# A nanobody against an HPt domain-containing protein

The starting design is a nanobody that sets all three CDR loops against an HPt domain-containing protein from a Planctomycetota bacterium. All structures and binding effects described here are computed, not measured.

Target sequence: MLPMNPSPEDSPDQDLSPLLSERLGMESFKPLLASYVGSFIEQAEKIDLALEQANPIDLRTVVHQLKGTGGGYGYPELTRVAAICEQALVEAGPEGTRDKTVLAALHELRILMRRARAGLDQG

Starting design: EVQLVESGGGLVQPGGSLRLSCTTSTSIFISSVMGWYRQAPGKQRELVASITGYEPLLYADSMKGRFTISRDNARNTVFLEMNNLTTEDTAVYYCNAFIRRRGGVFKDYWGQGTQVTVSS

Predicted starting complex, target first:
Amino acid sequence: MLPMNPSPEDSPDQDLSPLLSERLGMESFKPLLASYVGSFIEQAEKIDLALEQANPIDLRTVVHQLKGTGGGYGYPELTRVAAICEQALVEAGPEGTRDKTVLAALHELRILMRRARAGLDQG
Amino acid sequence: EVQLVESGGGLVQPGGSLRLSCTTSTSIFISSVMGWYRQAPGKQRELVASITGYEPLLYADSMKGRFTISRDNARNTVFLEMNNLTTEDTAVYYCNAFIRRRGGVFKDYWGQGTQVTVSS
Repeated sequence: MLPMNPSPEDSPDQDLSPLLSERLGMESFKPLLASYVGSFIEQAEKIDLALEQANPIDLRTVVHQLKGTGGGYGYPELTRVAAICEQALVEAGPEGTRDKTVLAALHELRILMRRARAGLDQG
Repeated sequence: EVQLVESGGGLVQPGGSLRLSCTTSTSIFISSVMGWYRQAPGKQRELVASITGYEPLLYADSMKGRFTISRDNARNTVFLEMNNLTTEDTAVYYCNAFIRRRGGVFKDYWGQGTQVTVSS
């Protein structure tokens, strides 16, 4: 029997399924959740602009906001990945928009944001 | 485990073209940042190009316009199309996958490399 996920590094994680908020059980929260997830289009545009302008300060601002808000809206993985991205931005300094870890974390963030939008369509 | 298999290297004349392929044996393809790096004799390994699950991400400035990175998601394959090759492009070319596994940090996974030699 092969071990299931014998370590995190041995367990590929290609989960593209809709991502449901942990807060979906709160009916009064649904309008706030929809507004939050709806804002992801704008957040992605800000990320794109910061990358185009090679502006790690503006990029960090968007990433920091995702870090600070994701968990509260029921998306803890969004906060986790945003924290990784922000730490990589801090470590990379002025060249942060070209940093390998920053760019990989941004890719993961975009996947999570797309999955969250898909999750609203389900619910 | 992540395994990367490169192919398509070889000997080519200056001005020629070559297409490298890299196939992974796992379903990590979309989540990874995939890339091509190269190492010429006596030099450090350098990025050539990288791509996400959707579009190209970076090209090294010196290769812009001559090299194209692309992907075939159905076959878990990334390509590097190299045009107008010069002797300065002679190197071992390595496929790279850069991914965060569940619960971990981002890590590099490397192929064995494929030799590209540009010579008259």

Numbering is sequential along each chain, with no antibody scheme. CDR1 meets the target's N-terminal loop around Gln14, while CDR2 lies along the helix bearing Leu103 and His107. CDR3 places two phenylalanines near target Ala104, flanked by salt bridges. Each trial is compared with the reference, the best design so far.

## Trial 1: I30F and L58F

What happens when phenylalanines replace aliphatic side chains in CDR1 and CDR2?

Prediction: The design ranks far worse, with no reliable pose. Binder Ile30 normally rests on target Gln14 and Leu16, and binder Leu58 on target Leu103. The rings may fit poorly, but neither is tested alone.

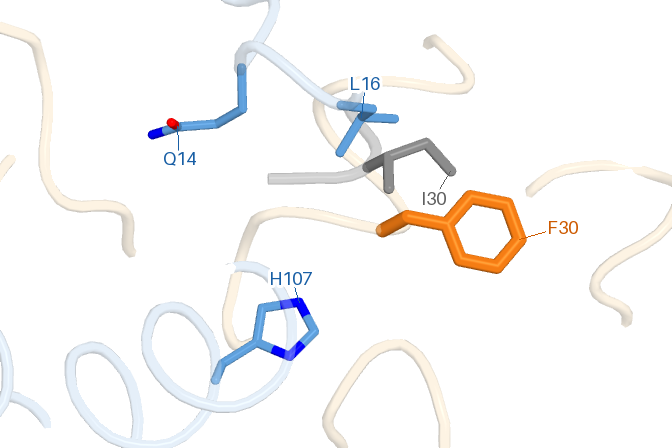
I30F, with the old side chain gray, the new one orange, and target Gln14, Leu16 and His107 blue. Here and below, any dashes link polar atoms that lie close in one sampled model; the text follows the consensus of the predictions, so the two can differ.

## Trial 2: N96G and R101I

How does CDR3 respond to losing two polar side chains?

Prediction: It ranks far worse and cannot be placed with confidence. In the reference, Asn96 only grazes target Lys100, while Arg101 lies against target Pro8 and Glu9 and hydrogen-bonds to the latter's backbone. Losing that attachment may contribute.

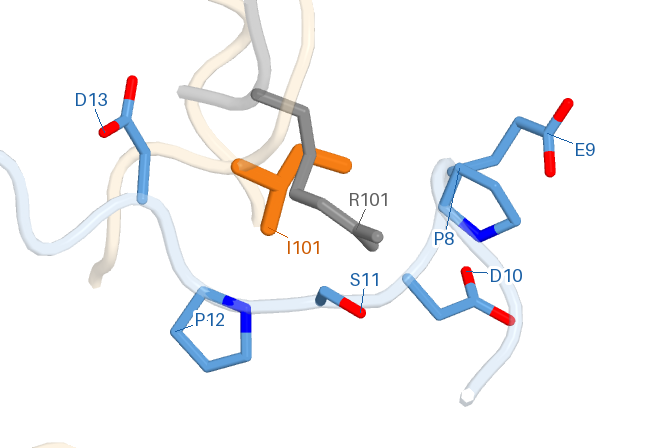
R101I beside the target loop from Pro8 to Asp13.

## Trial 3: S31E and L57D

What do negative charges do in CDR1 and CDR2?

Prediction: This pair ranks worse. Binder position 31 trades a hydrogen bond to the backbone of target Asp13 for contact with Ile111 and Asp15, whose like charge probably repels it. Binder position 57 leaves the hydrophobic target Leu103, and the pose moves.

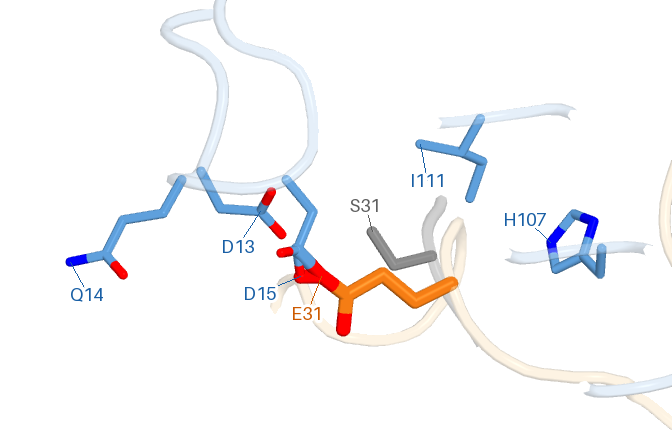
S31E near target Asp13, Asp15 and Ile111.

## Trial 4: S27Q and I28D

And if the start of CDR1 becomes more polar?

Prediction: The ranking is about level, and the reference stays. The original residues only brush target Asp13 and Gln14, and their replacements find no lasting partner, suggesting little is at stake here, although the nanobody repositions.

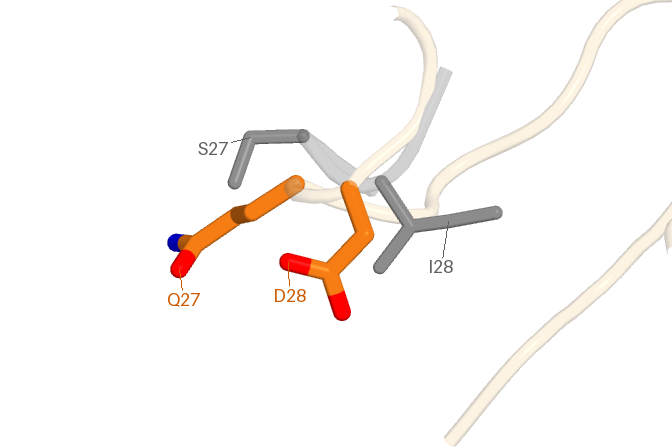
S27Q and I28D, with the old binder overlaid on the new pose and no target residue close enough to draw.

## Trial 5: I30R and R101W

Suppose CDR1 gains an arginine while CDR3 exchanges one for tryptophan?

Prediction: The variant ranks far worse, without a dependable pose. A charge at binder position 30 may suit target Leu16 poorly, and tryptophan may not reproduce arginine's hydrogen bond to target Glu9.

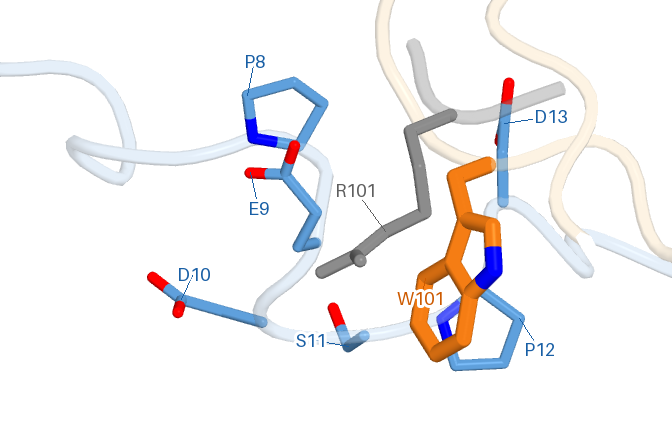
R101W alongside target Pro8 through Asp13.

## Trial 6: F98Q and R100I

What comes of removing a ring and a charge from CDR3?

Prediction: Together they rank far worse, leaving the pose uncertain. Binder Phe98 ordinarily covers target Lys100, Thr101 and Ala104, and binder Arg100 pairs with target Glu77 and Glu108. Glutamine offers less nonpolar surface and isoleucine cannot form salt bridges, so either could be costly.

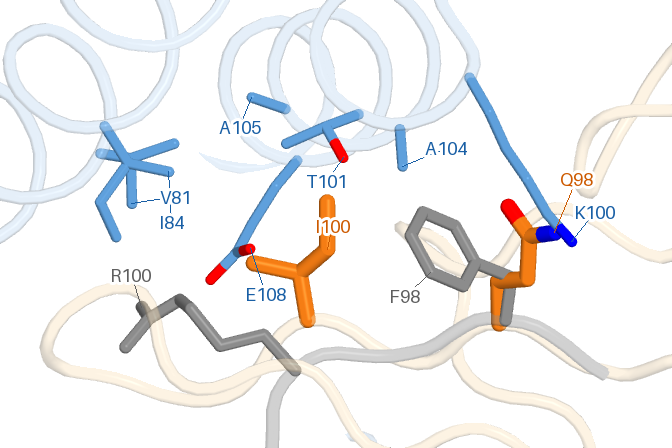
F98Q and R100I laid onto the earlier pose, near target Ile84, Lys100, Ala104 and Glu108.

## Trial 7: Y54R and L58D

How do opposite charges fare in CDR2?

Prediction: They rank worse. Binder Arg54 loses the tyrosine's contacts with target His107 and Arg114. Binder Asp58 gives up target Leu103 for a salt bridge to target Arg98 in a shifted pose. The ion pair apparently does not repay the lost packing.

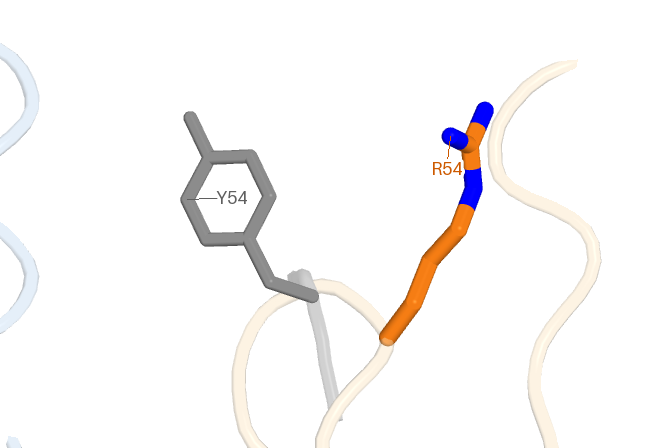
Y54R, with the old binder overlaid on the new pose and no target residue within drawing range.

## Trial 8: R100T and R102N

What if two CDR3 arginines become small and neutral?

Prediction: The result ranks far worse, and no trustworthy pose emerges. Binder Arg102 only skims the target loop, so the likelier cost is losing the bridges from binder Arg100 to target Glu77 and Glu108.

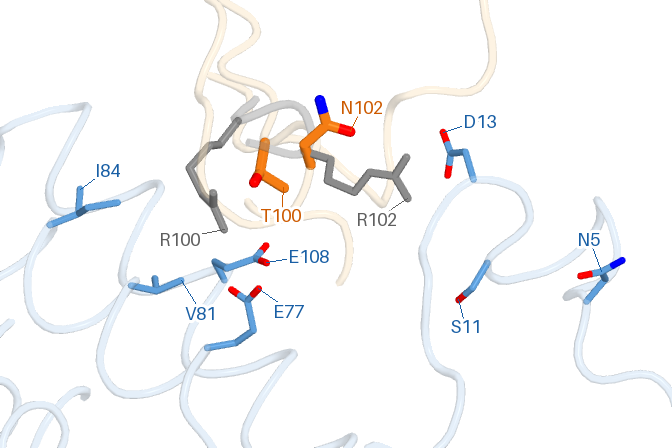
R100T and R102N with target Ser11, Glu77, Ile84 and Glu108.

## Trial 9: R101Y and R102M

Where do bulky, uncharged residues in CDR3 leave the design?

Prediction: It ranks far worse. Both newcomers lie against the target loop around Ser11. However, binder Arg100 switches from target Glu77 to Asp13, and binder Tyr37 loses its hydrogen bond to target Lys100. Loop contacts seem a poor substitute for these helix contacts.

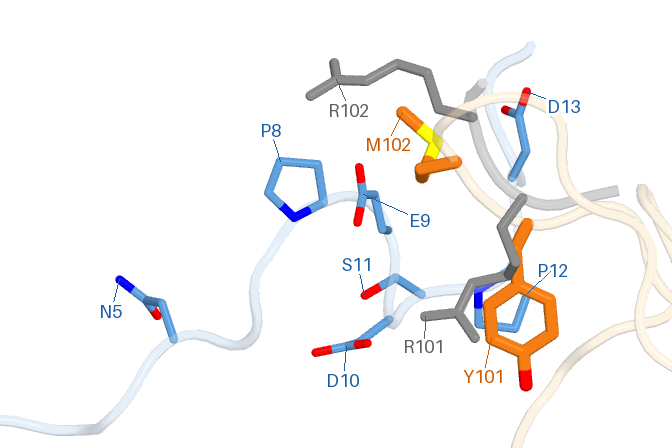
R101Y and R102M beside target Pro8 through Asp13.

## Trial 10: R102E and G103V

What follows from reversing a CDR3 charge and replacing the adjacent glycine?

Prediction: These mutations rank far worse. Binder Glu102 has no stable partner, while binder Val103 settles against target Glu77. The pose changes, and target Glu77 and Lys100 lose their bonds to binder Arg100 and Tyr37, a plausible cause of the drop.

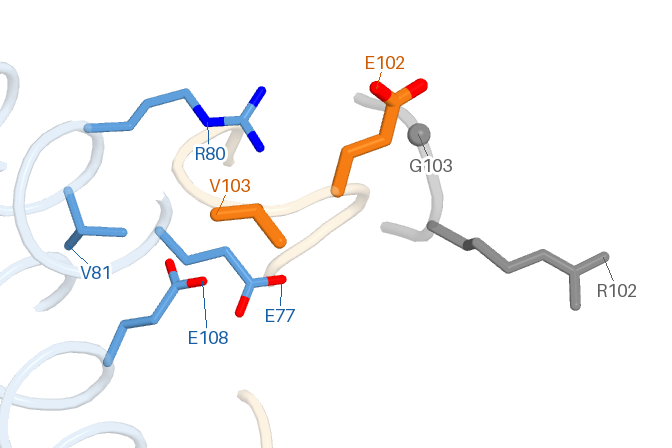
R102E and G103V near target Glu77, Arg80 and Glu108, with the old binder overlaid on the new pose.

## Trial 11: Y54K and F106Y

How about a lysine in CDR2 and an extra hydroxyl in CDR3?

Prediction: The design ranks about the same and is not kept. Binder Lys54 lets go of target His107 and Arg114. Binder Tyr106 stays on target Ile84, Thr101, Ala104 and Ala105, adding a hydrogen bond to target Glu108. Gain and loss may cancel.

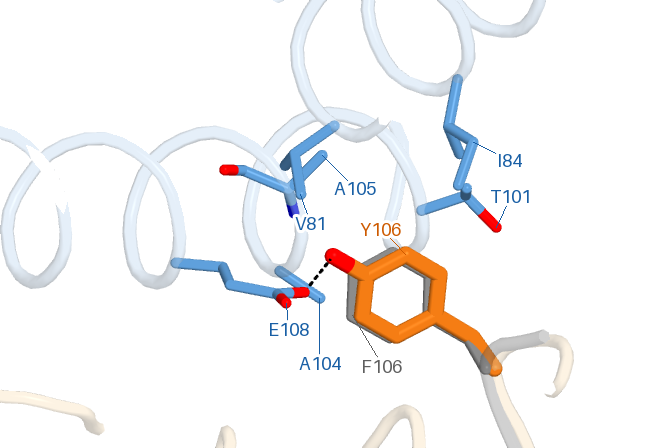
F106Y among target Ile84, Ala104 and Glu108, with the old binder overlaid on the new pose.

## Trial 12: S31Y and D108E

What do a ring in CDR1 and a longer acid in CDR3 bring?

Prediction: They rank far worse, with no credible placement. In the reference, Ser31 bonds to the backbone of target Asp13, and binder Asp108 pairs with target Lys100. These interactions may favor short side chains.

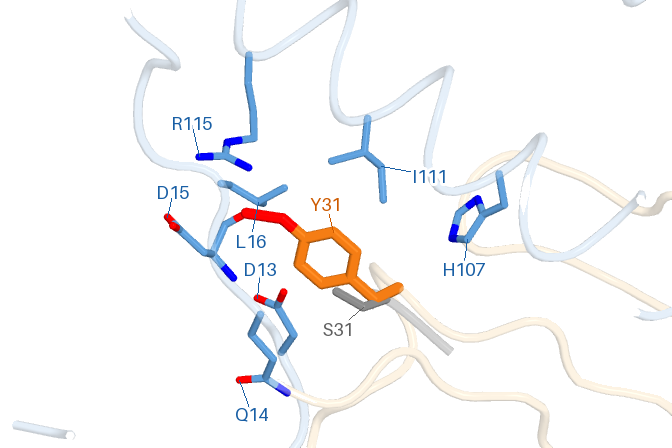
S31Y near target Asp13, Asp15 and Ile111.

## Trial 13: Y54F and R102Y

What if CDR2 loses a hydroxyl and a CDR3 arginine becomes tyrosine?

Prediction: This ranks better and becomes the reference. Binder Phe54 keeps target His107 and reaches Ile111, a suitable neighbor for a nonpolar ring. Binder Tyr102 replaces a marginal contact with no persistent one. The contacts point toward Phe54, but the mutations are not separated.

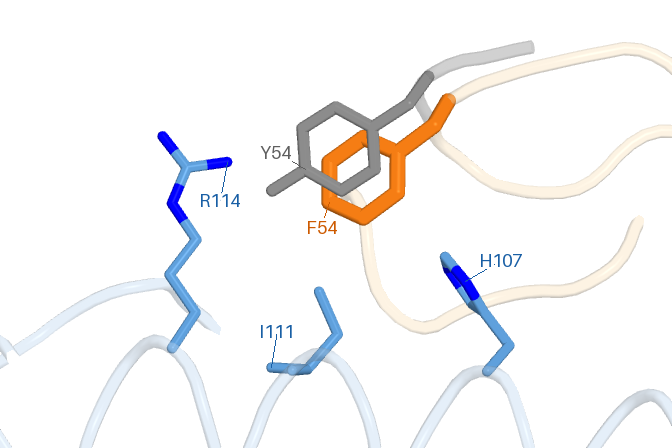
Y54F with target His107, Ile111 and Arg114.

## Trial 14: F29H and S32Y

How does CDR1 take to two polar rings?

Prediction: The pair ranks better and is carried forward. Binder His29 rests on target Asp15, where the reference's phenylalanine only brushes Gln14; histidine may suit this acidic loop. Binder Tyr32 loses serine's faint contact with target His107. The pose also adjusts, bringing binder Tyr102 onto target Glu77, so the gain may be partly indirect.

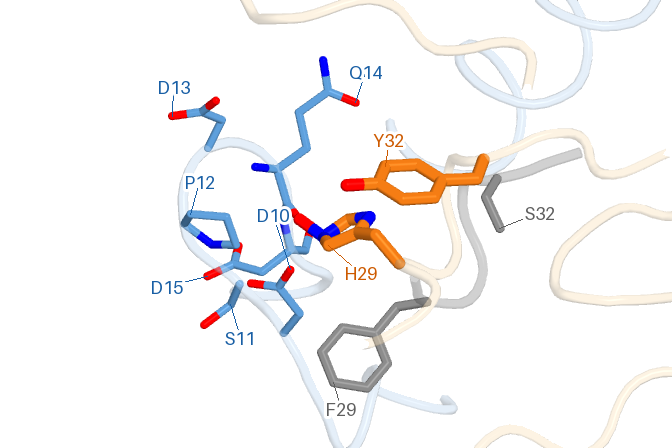
F29H and S32Y beside target Asp10 through Asp15.

## Trial 15: I30F and G53F

What happens when I30F returns with a different CDR2 partner?

Prediction: The variant ranks worse. Binder Phe30 keeps target Leu16 and His107 and adds Asp15 and Ile111, while binder position 53 still hardly reaches His107. Binder Phe54 loses target Ile111 and Arg114, and binder Leu58 loses target Leu103, suggesting the added bulk displaces CDR2.

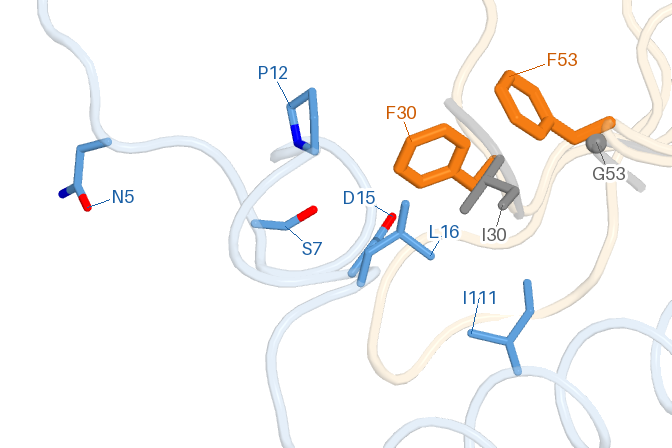
I30F and G53F with target Asp15, Leu16 and Ile111.

## Trial 16: F54V and N96G

And if side chains shrink in CDR2 and CDR3?

Prediction: The design ranks far worse, its pose unresolved. Valine probably cannot span target His107, Ile111 and Arg114 as the ring does. Glycine also removes the hydrogen bond that binder Asn96 now makes to target Lys100.

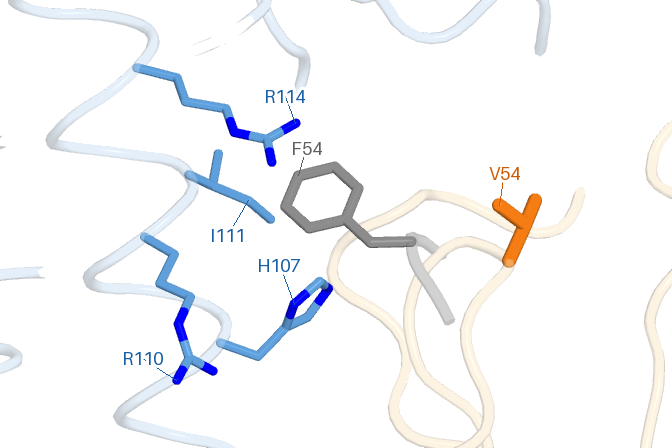
F54V laid onto the earlier pose, near target His107, Ile111 and Arg114.

## Trial 17: T52I and L57S

What results from moving hydrophobic bulk within CDR2?

Prediction: The exchange ranks far worse. Binder Ile52 keeps target His107 and adds Leu103, which binder Ser57 now scarcely reaches. The nanobody shifts and its Phe54 leaves target His107 and Ile111, so the placement of bulk seems to matter.

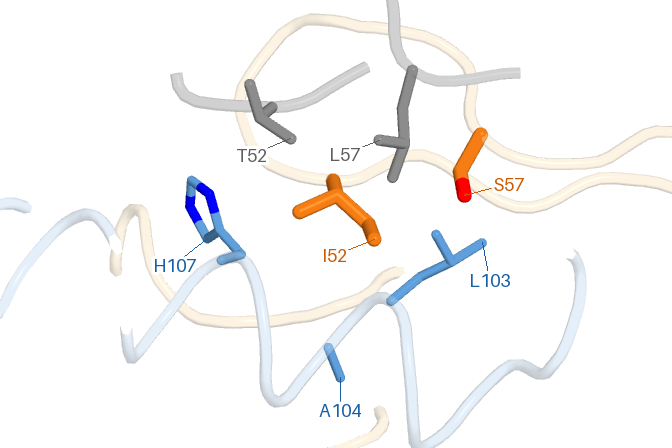
T52I and L57S with target Leu103, Ala104 and His107.

## Trial 18: F54D and F98V

How do aspartate and valine compare with the rings in CDR2 and CDR3?

Prediction: They rank far worse. Binder Asp54 holds no contact, and binder Val98 keeps target Lys100 and Ala104 but loses Thr101. In the altered pose, binder Tyr37 and Asn96 no longer bond to target Lys100. Reduced packing may unseat the nanobody.

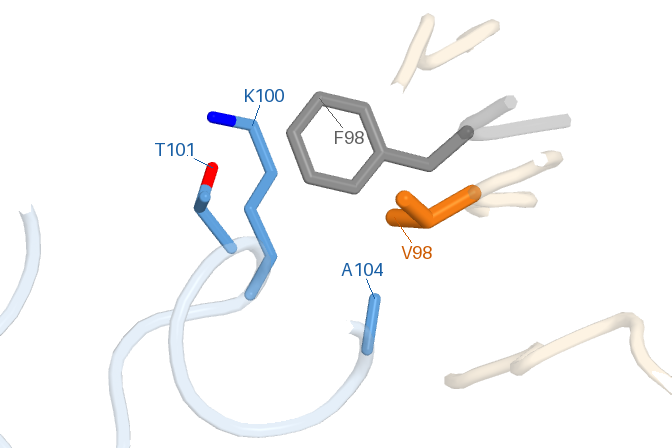
F98V with target Lys100, Thr101 and Ala104.

## The final design and what the target wants

The best design comes from trial 14. It carries F29H, S32Y, Y54F and R102Y, ranks far better than the start, and has a confidently predicted interface.

Final design: EVQLVESGGGLVQPGGSLRLSCTTSTSIHISYVMGWYRQAPGKQRELVASITGFEPLLYADSMKGRFTISRDNARNTVFLEMNNLTTEDTAVYYCNAFIRRYGGVFKDYWGQGTQVTVSS

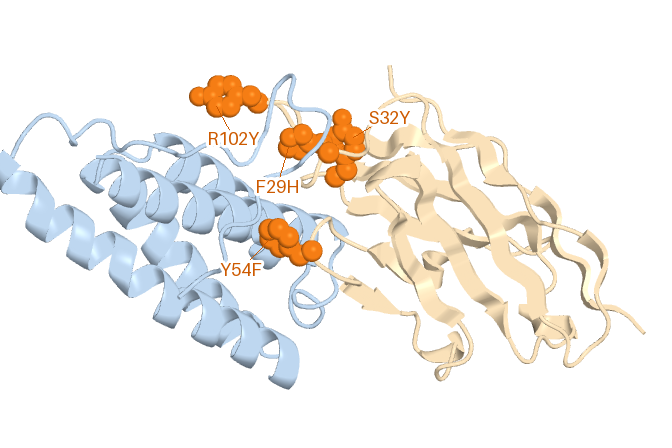
The final complex, with the target pale blue, the binder pale orange and the mutated side chains as orange spheres.

The predictions favor nonpolar cover for the target's helices: aromatic binder Phe98 and Phe106 around target Ala104, binder Leu57 and Leu58 on target Leu103, and binder Phe54 across target His107 and Ile111. Tyrosine also appears tolerated at binder position 106.

Around that core, they favor matched polar partners. Binder Arg100 bridges target Glu77 and Glu108, while binder Tyr37, Asn96 and Asp108 hold target Lys100. Binder Tyr102 lies on target Glu77 and hydrogen-bonds to Arg80. Toward the target's N-terminal loop, the preferred binder has His29, Ile30 and a small Ser31, and retains Arg101.

Because the mutations come in pairs, individual preferences remain inferences. The predictions argue against acids facing target Asp15 or Leu103, extra bulk at binder positions 30 and 31, and new contacts that come at the expense of the helix packing or the bonds to target Glu77 and Lys100.